# Mutations in a minibinder against a cytochrome c domain-containing protein

The target was a cytochrome c domain-containing protein from Gammaproteobacteria.

Target sequence: MNFRTTALALAATLPVLLTGCGADSNKAMSFKADVQPILENHCYKCHTNGGPGEQISGLNMSSYDSLMKGTKHGAVIKAGDSFTSALVMLLEGRADPRLKMPHGNEEPLSDDQVATIKAWIDQGAKND

Starting binder: GKEEKIKIVTKIYKKFMKFLQKIYKYIAKKRFDDDDDDDDLIKFFFIYARIQQFFREIYRKIIKKLQ

Structure prediction before any mutation:
Amino acid sequence: MNFRTTALALAATLPVLLTGCGADSNKAMSFKADVQPILENHCYKCHTNGGPGEQISGLNMSSYDSLMKGTKHGAVIKAGDSFTSALVMLLEGRADPRLKMPHGNEEPLSDDQVATIKAWIDQGAKND
Amino acid sequence: GKEEKIKIVTKIYKKFMKFLQKIYKYIAKKRFDDDDDDDDLIKFFFIYARIQQFFREIYRKIIKKLQ
Repeated sequence: MNFRTTALALAATLPVLLTGCGADSNKAMSFKADVQPILENHCYKCHTNGGPGEQISGLNMSSYDSLMKGTKHGAVIKAGDSFTSALVMLLEGRADPRLKMPHGNEEPLSDDQVATIKAWIDQGAKND
Repeated sequence: GKEEKIKIVTKIYKKFMKFLQKIYKYIAKKRFDDDDDDDDLIKFFFIYARIQQFFREIYRKIIKKLQ
């Protein structure tokens, strides 16, 4: 009787604690919450509403659809590949200096802001 | 082994892409140095970006085969 009264009520249910091990540095990026505010603050003056950057290249950044359409010479985002996305190449100074973005006297993006855009692109550049 | 081949291919790819970037920047500076036509400079950049995308896809295919 007493040998089975058994005090194994502490059966650990911890085998499902797989959270946070591989994803604590990998935040999912939202276009609307994380990326669009960066574009609004640094790019919209020239790339919306007929601004000078839009007039030269055709790139309008006012919406997800127009951003993904890109320039008259091609798309600026390749979903899943921030390294060869033209937008990132321009932000990181990997093109001719005269094409560096943002242009003119606009405030440069911080390393964290560029990293946010790169992460969003690498995650698929989704409209979310 | 497979890991060493992947490391060698990756190293060659990175050096080649840096070399292409140096050539692109040199040609862009020489060809458009006295020209204010931003459209031609932008067009040339997109040609270069497509070349980078082409070699990145080749690199990805090689790495996939080595795995």

All structures and effects on binding reported here were computed, not measured.

## D38F, L41Y, F45V and Q53L

The first variant changed four residues in the binder's second helix. Asp38 had grazed target Ile56, Leu41 had rested on Asp96, Arg98 and Leu99, and Phe45 had covered the target's hydrophobic patch of Ala86, Met89, Leu90, Ala95 and Leu99. Gln53 had touched target Lys78 and hydrogen-bonded to the Thr84 backbone.

When these mutations were introduced, the predicted complex was far weaker, and the starting design remained the parent. Phe38 reached target Ile56 and Leu99, and Tyr41 hydrogen-bonded to Asp96, but Val45 retained only Ala95 and Leu53 lost the backbone bond. Uncovering the hydrophobic patch probably contributed, although no mutation was isolated.

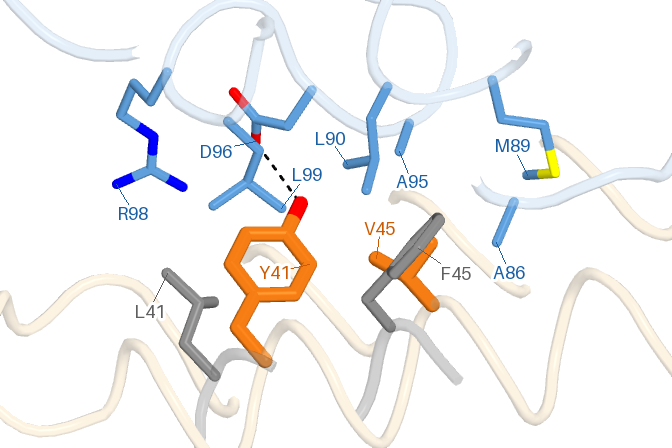
F45V and L41Y near target Met89, Ala95, Asp96 and Leu99, with old side chains gray, new ones orange and target residues blue. Here and below, any dashes link polar atoms that lie close in one sampled model; a bond that most other predictions lack is treated as absent in the text.

## K43E

Binder Lys43, in the second helix, lay against target His73. Versus the parent, K43E was predicted to bind about equally well, and it was not kept. Glutamate preserved the contact, suggesting that charge mattered little here.

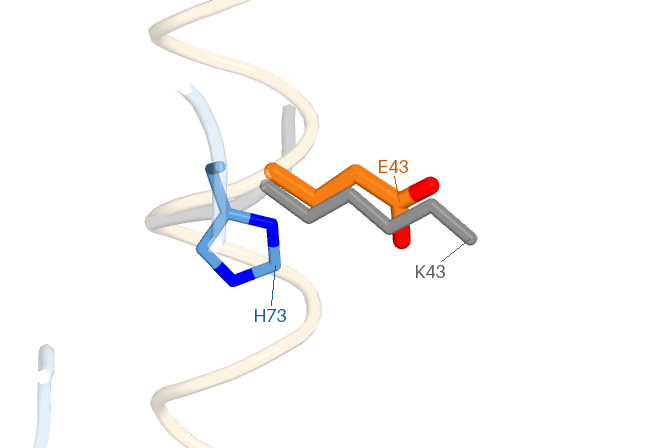
K43E beside target His73.

## D35N and D38M

Asp35, in the binder's loop, had no persistent target contact, while Asp38 only skimmed target Ile56. With D35N and D38M in place, the binder outperformed the parent in predicted binding and replaced it.

Asn35 remained free, Met38 settled against target Ile56, and binder Phe46 lost contact with target Val76. A flexible nonpolar side chain plausibly suited isoleucine better than a carboxylate did, but the two mutations were not tested separately.

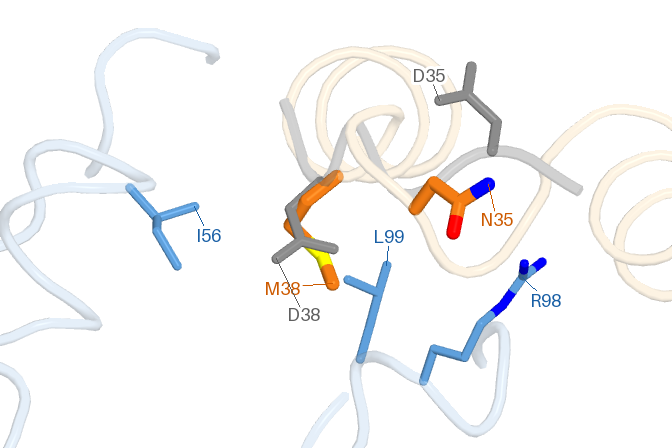
D38M and D35N with target Ile56, Arg98 and Leu99.

## M17V

Met17, in the binder's first helix, made no lasting contact with the target. Predicted binding improved with M17V, and this variant became the parent. Val17 packed against target Phe83, so its compact, branched side chain probably offered the ring a steadier hydrophobic partner.

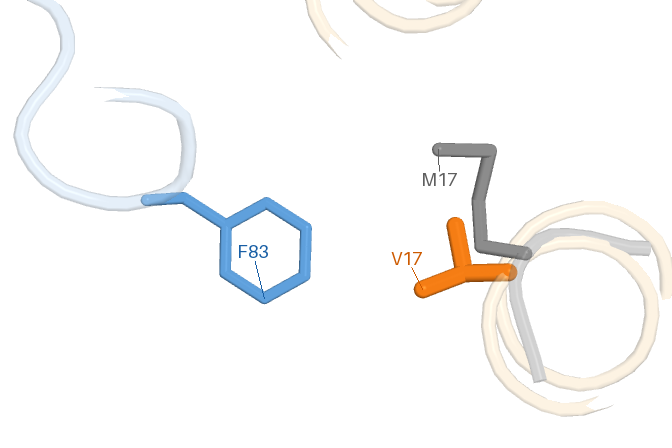
M17V beside target Phe83.

## Y13F

Binder Tyr13, a helical turn from Val17, brushed target Phe83. The Y13F variant showed reduced binding in the prediction and was discarded. Phe13 lay more fully against Phe83, while binder Gln53 lost contact with target Lys78. These changes did not clearly explain the cost of removing the hydroxyl.

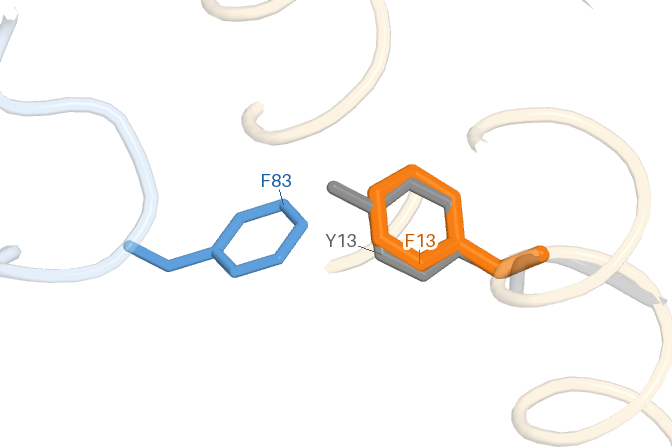
Y13F near target Phe83, with the old binder overlaid on the new pose.

## A28W

Ala28, late in the binder's first helix, touched target Asp96 and hydrogen-bonded through its backbone to Arg98. A28W lowered the modelled affinity and was not retained.

Trp28 kept that bond and spread over target Ala95, Asp96 and Pro97. However, binder Gln21 and Tyr24 lost their packing against target Arg94 and Asp96, respectively, and binder Lys25 lost its bond to Gly93. The bulky indole may have displaced its neighbours.

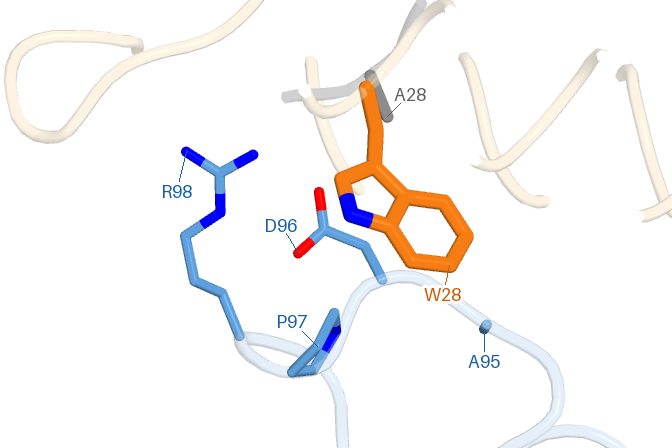
A28W with target Ala95, Asp96, Pro97 and Arg98.

## K25L

Lys25, in the binder's first helix, hydrogen-bonded to the target's Gly93 backbone and lay along Arg94 and Ala95. When K25L was introduced, the predicted complex was about as tight, and the parent stood.

Leu25 only grazed target Ala95, Asp96 and Pro97, and binder Gln21 and Ala28 lost packing contacts. The lysine's interactions therefore appeared dispensable, and similar losses may not fully explain the A28W result.

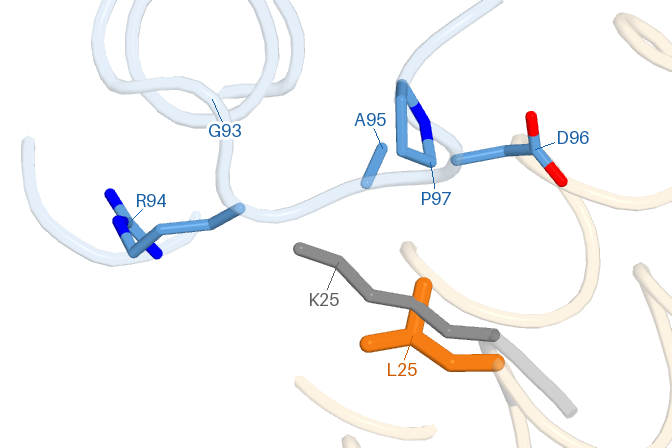
K25L beside the target segment from Gly93 to Pro97.

## D34N

Asp34, in the binder's loop, made marginal contact with target Arg98. Versus the parent, D34N was computed to be an equally good binder and was not adopted. Asn34 was just as peripheral, suggesting that the negative charge had contributed little.

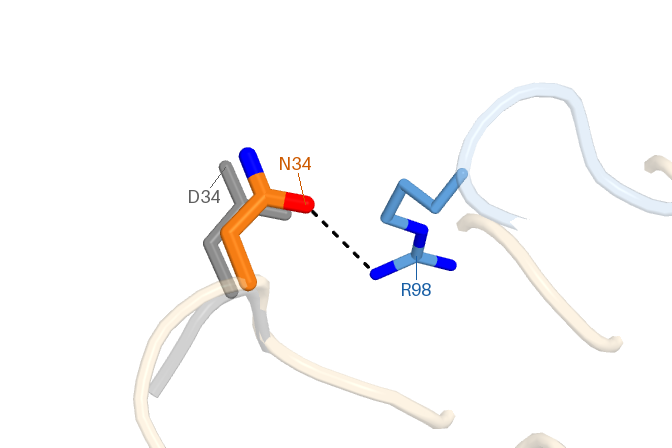
D34N near target Arg98.

## R60K

Arg60, late in the binder's second helix, hydrogen-bonded to the backbone of target Gly80. With R60K in place, predicted binding matched that of the parent, which was retained. Lys60 formed a salt bridge with target Asp81, apparently trading one polar interaction for another of similar value.

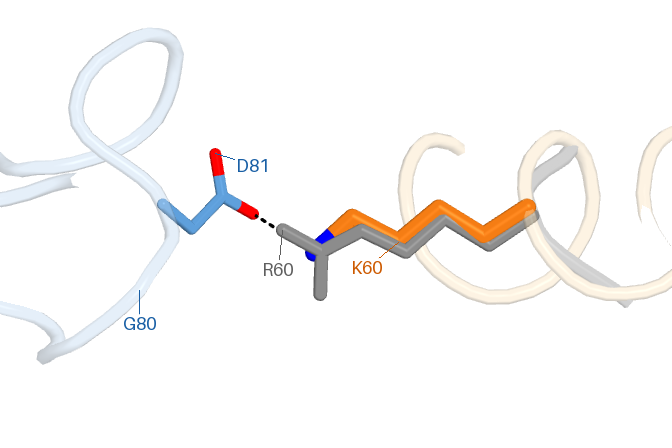
R60K with target Gly80 and Asp81.

## Y24G

Tyr24, in the binder's first helix, rested on target Ala95 and Asp96 and hydrogen-bonded to the Asp96 backbone. Predicted binding deteriorated with Y24G, so tyrosine stayed. Gly24 had no stable target contact. The lost packing and hydrogen bond were the likely cause, and glycine may also have loosened the helix.

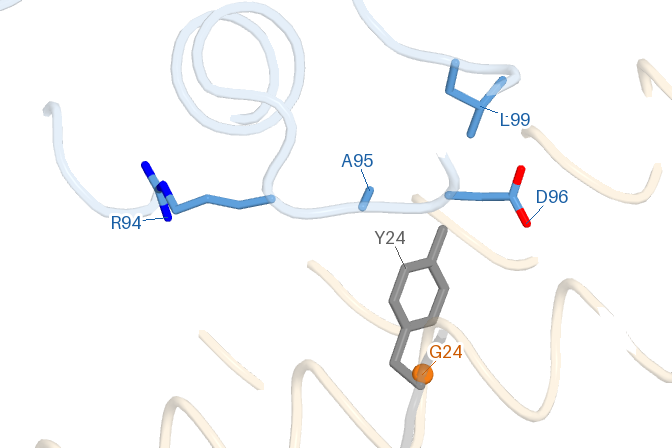
Y24G with target Arg94, Ala95, Asp96 and Leu99.

## V17L, K29E, Y48W and Q52R

In the binder's first helix, Val17 contacted target Phe83 and Lys29 skimmed Asp96 and Arg98. In its second, Tyr48 rested on target Met89 and Gln52 brushed Thr84 and Met89. The combined variant showed greatly reduced predicted binding and was dropped.

Leu17 still met target Phe83 and Glu29 remained marginal, but Trp48 disengaged. Arg52 packed against target Met89 while approaching the positive Arg94, and binder Gln21 and Lys25 lost contacts nearby. Charge repulsion and lost aromatic packing were plausible causes that could not be separated.

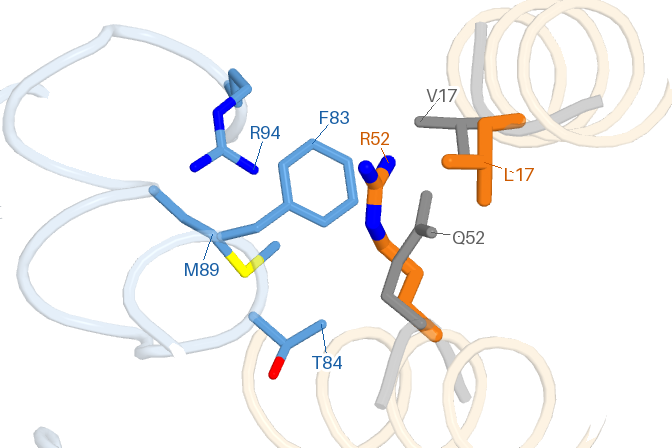
Q52R and V17L with target Phe83, Thr84, Met89 and Arg94.

## F32W

Phe32, in the binder's loop, hydrogen-bonded through its backbone to target Arg98. F32W left the modelled affinity essentially unchanged and was not carried forward. The bond persisted, as expected for a main-chain interaction. Elsewhere, binder Phe46 regained target Val76, while binder Arg56 lost its salt bridge with Asp81.

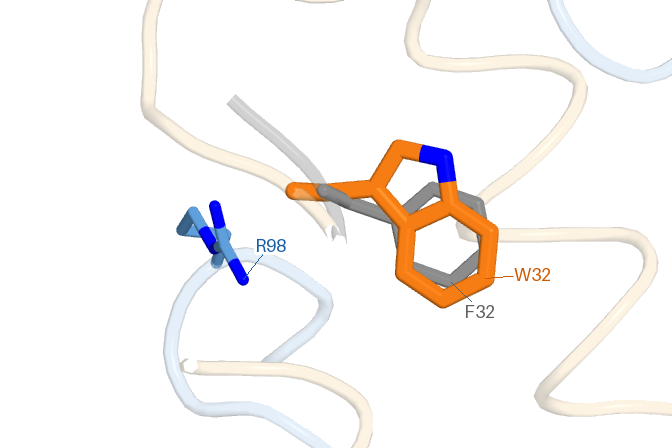
F32W beside target Arg98.

## D34E

D34E lengthened the binder's loop aspartate that grazed target Arg98. When it was introduced, the predicted complex was no tighter or weaker, and the parent was kept. Glu34 made no persistent contact, again suggesting that this position contributed little.

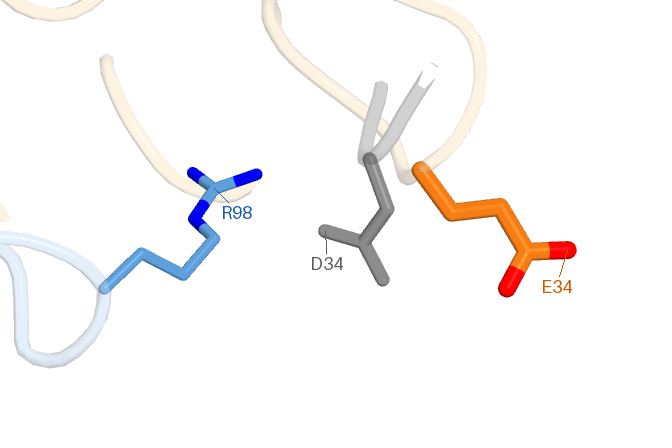
D34E near target Arg98.

## Y13F, F45L, F46Q and Q52Y

Binder Tyr13 lightly touched target Phe83, as Gln52 did Thr84 and Met89. Binder Phe45 covered the hydrophobic patch, and its neighbour Phe46 lay against target Thr71, His73, Gly74 and Ala86. With all four mutations in place, the binder fell far short of the parent in predicted binding and was rejected.

Leu45 kept the same partners, Gln46 hydrogen-bonded to target Thr71 and the Gly74 and Ala75 backbone, and Tyr52 met Phe83, Thr84 and Met89. Binder Met38, Asp39 and Ile42 gained contacts, but Phe13 disengaged and Val17, Gln21 and Tyr24 lost packing. The new interactions may have been poor substitutes for the aromatic rings at 45 and 46, although Y13F had also been unfavorable alone.

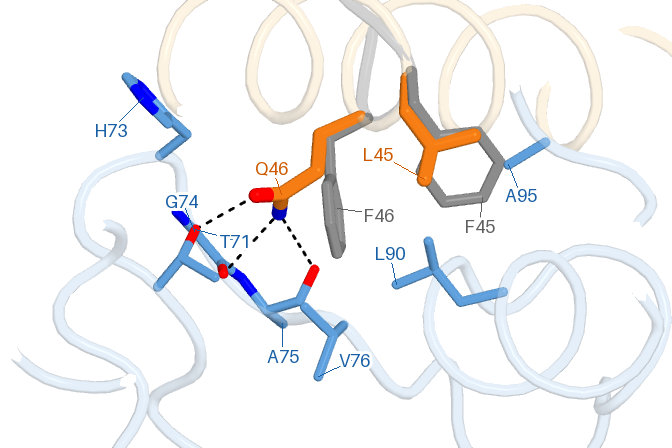
F46Q and F45L near target Thr71, His73, Gly74 and Leu90, with the old binder overlaid on the new pose.

## R56K

Arg56, in the binder's second helix, formed a salt bridge with target Asp81 and touched Phe83 and Thr84. The R56K variant showed essentially unchanged predicted binding, and arginine stayed. Lys56 gave up Phe83 but kept the rest, suggesting that either positive side chain sufficed.

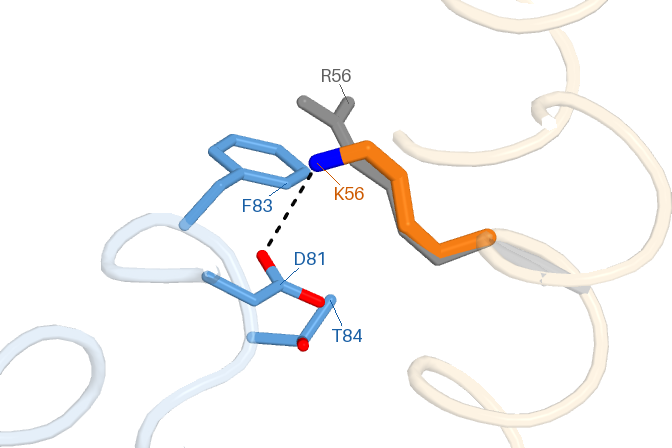
R56K near target Asp81, Phe83 and Thr84, with the old binder overlaid on the new pose.

## K14M, Y24H, F32Y and A49V

In the binder's first helix, Lys14 had no stable contact and Tyr24 engaged target Ala95 and Asp96. The backbone of loop residue Phe32 bonded to target Arg98, and Ala49, in the second helix, touched target Met89. Together, the mutations raised the modelled affinity, and this variant became the parent.

Met14 and binder Tyr13 now packed against target Phe83, and Val49 reached Ala86 as well as Met89. His24 and Tyr32 preserved the hydrogen bonds at their positions. Binder Tyr48 gained contact with target Ala95 and a bond to the Arg94 backbone. Fuller hydrophobic coverage probably helped, but no single mutation could be credited.

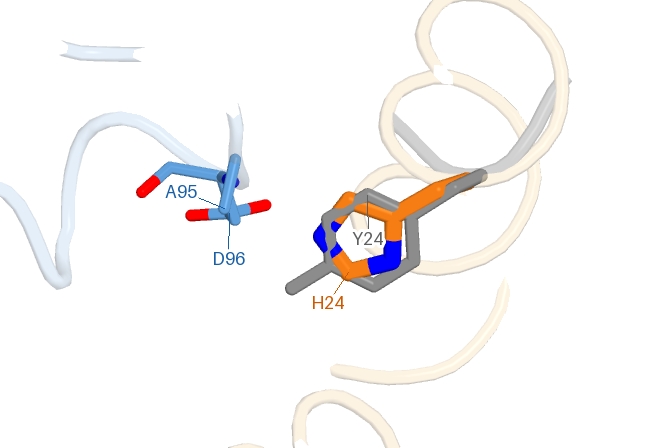
Y24H near target Ala95 and Asp96, with the old binder overlaid on the new pose.

## V17I, L41P, K43D and E57K

Binder Val17 contacted target Phe83, Leu41 rested on Asp96, Arg98 and Leu99, and Lys43 touched His73. Binder Glu57 formed a salt bridge with target Lys78, close to the like-charged Asp81. When the four mutations were introduced, the predicted complex was weaker, and they were discarded.

Ile17 and Asp43 kept their partners, but Pro41 only skimmed the target and Lys57 lost contact. Binder Tyr32 and Asp39 lost a hydrogen bond and a salt bridge, respectively, and Met38 left target Ile56. New contacts, including a bond from binder Asp40 to target His73, did not compensate. Proline may have distorted the second helix, although the charge reversal at 57 could also have contributed.

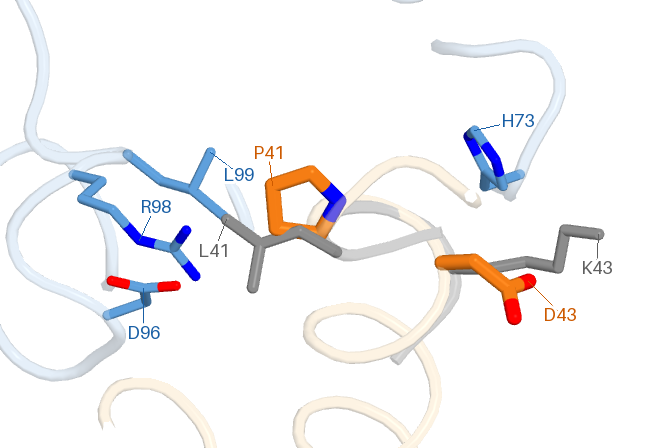
L41P and K43D with target His73, Asp96, Arg98 and Leu99.

## Final design and target preferences

The best design carried K14M, M17V, Y24H, F32Y, D35N, D38M and A49V. It was predicted to bind far better than the starting binder, with a confidently modelled interface.

Final binder: GKEEKIKIVTKIYMKFVKFLQKIHKYIAKKRYDDNDDMDDLIKFFFIYVRIQQFFREIYRKIIKKLQ

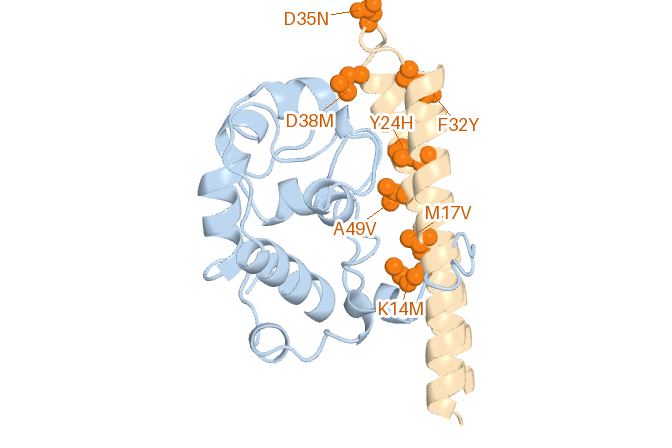
The final complex, with the target pale blue, the binder pale orange and side chains that differ from the start as orange spheres.

The predictions favored a nonpolar face on the binder's second helix: Phe45 and Val49 on the patch around target Met89, Phe46 against the His73 loop, Leu41 by Leu99 and Met38 on Ile56, with Tyr48 adding packing and a hydrogen bond. Support for these choices came from contacts and combined mutations. On the first helix, they favored Tyr13, Met14 and Val17 around target Phe83, a hydrogen-bonding ring at 24 and a small residue at 28.

At the polar rim, binder Asp39 and Glu57 paired with target Lys72 and Lys78, Gln53 bonded to the target's Thr84 backbone, and arginine or lysine at 56 and 60 suited target Asp81. Binder positions 25, 32, 34 and 43 tolerated the single substitutions tried. The predictions disfavored phenylalanine at 13, glycine at 24 and tryptophan at 28. Less certainly, they argued against removing the rings at 45 and 46, proline at 41, tryptophan at 48 and positive charge at 52 or 57.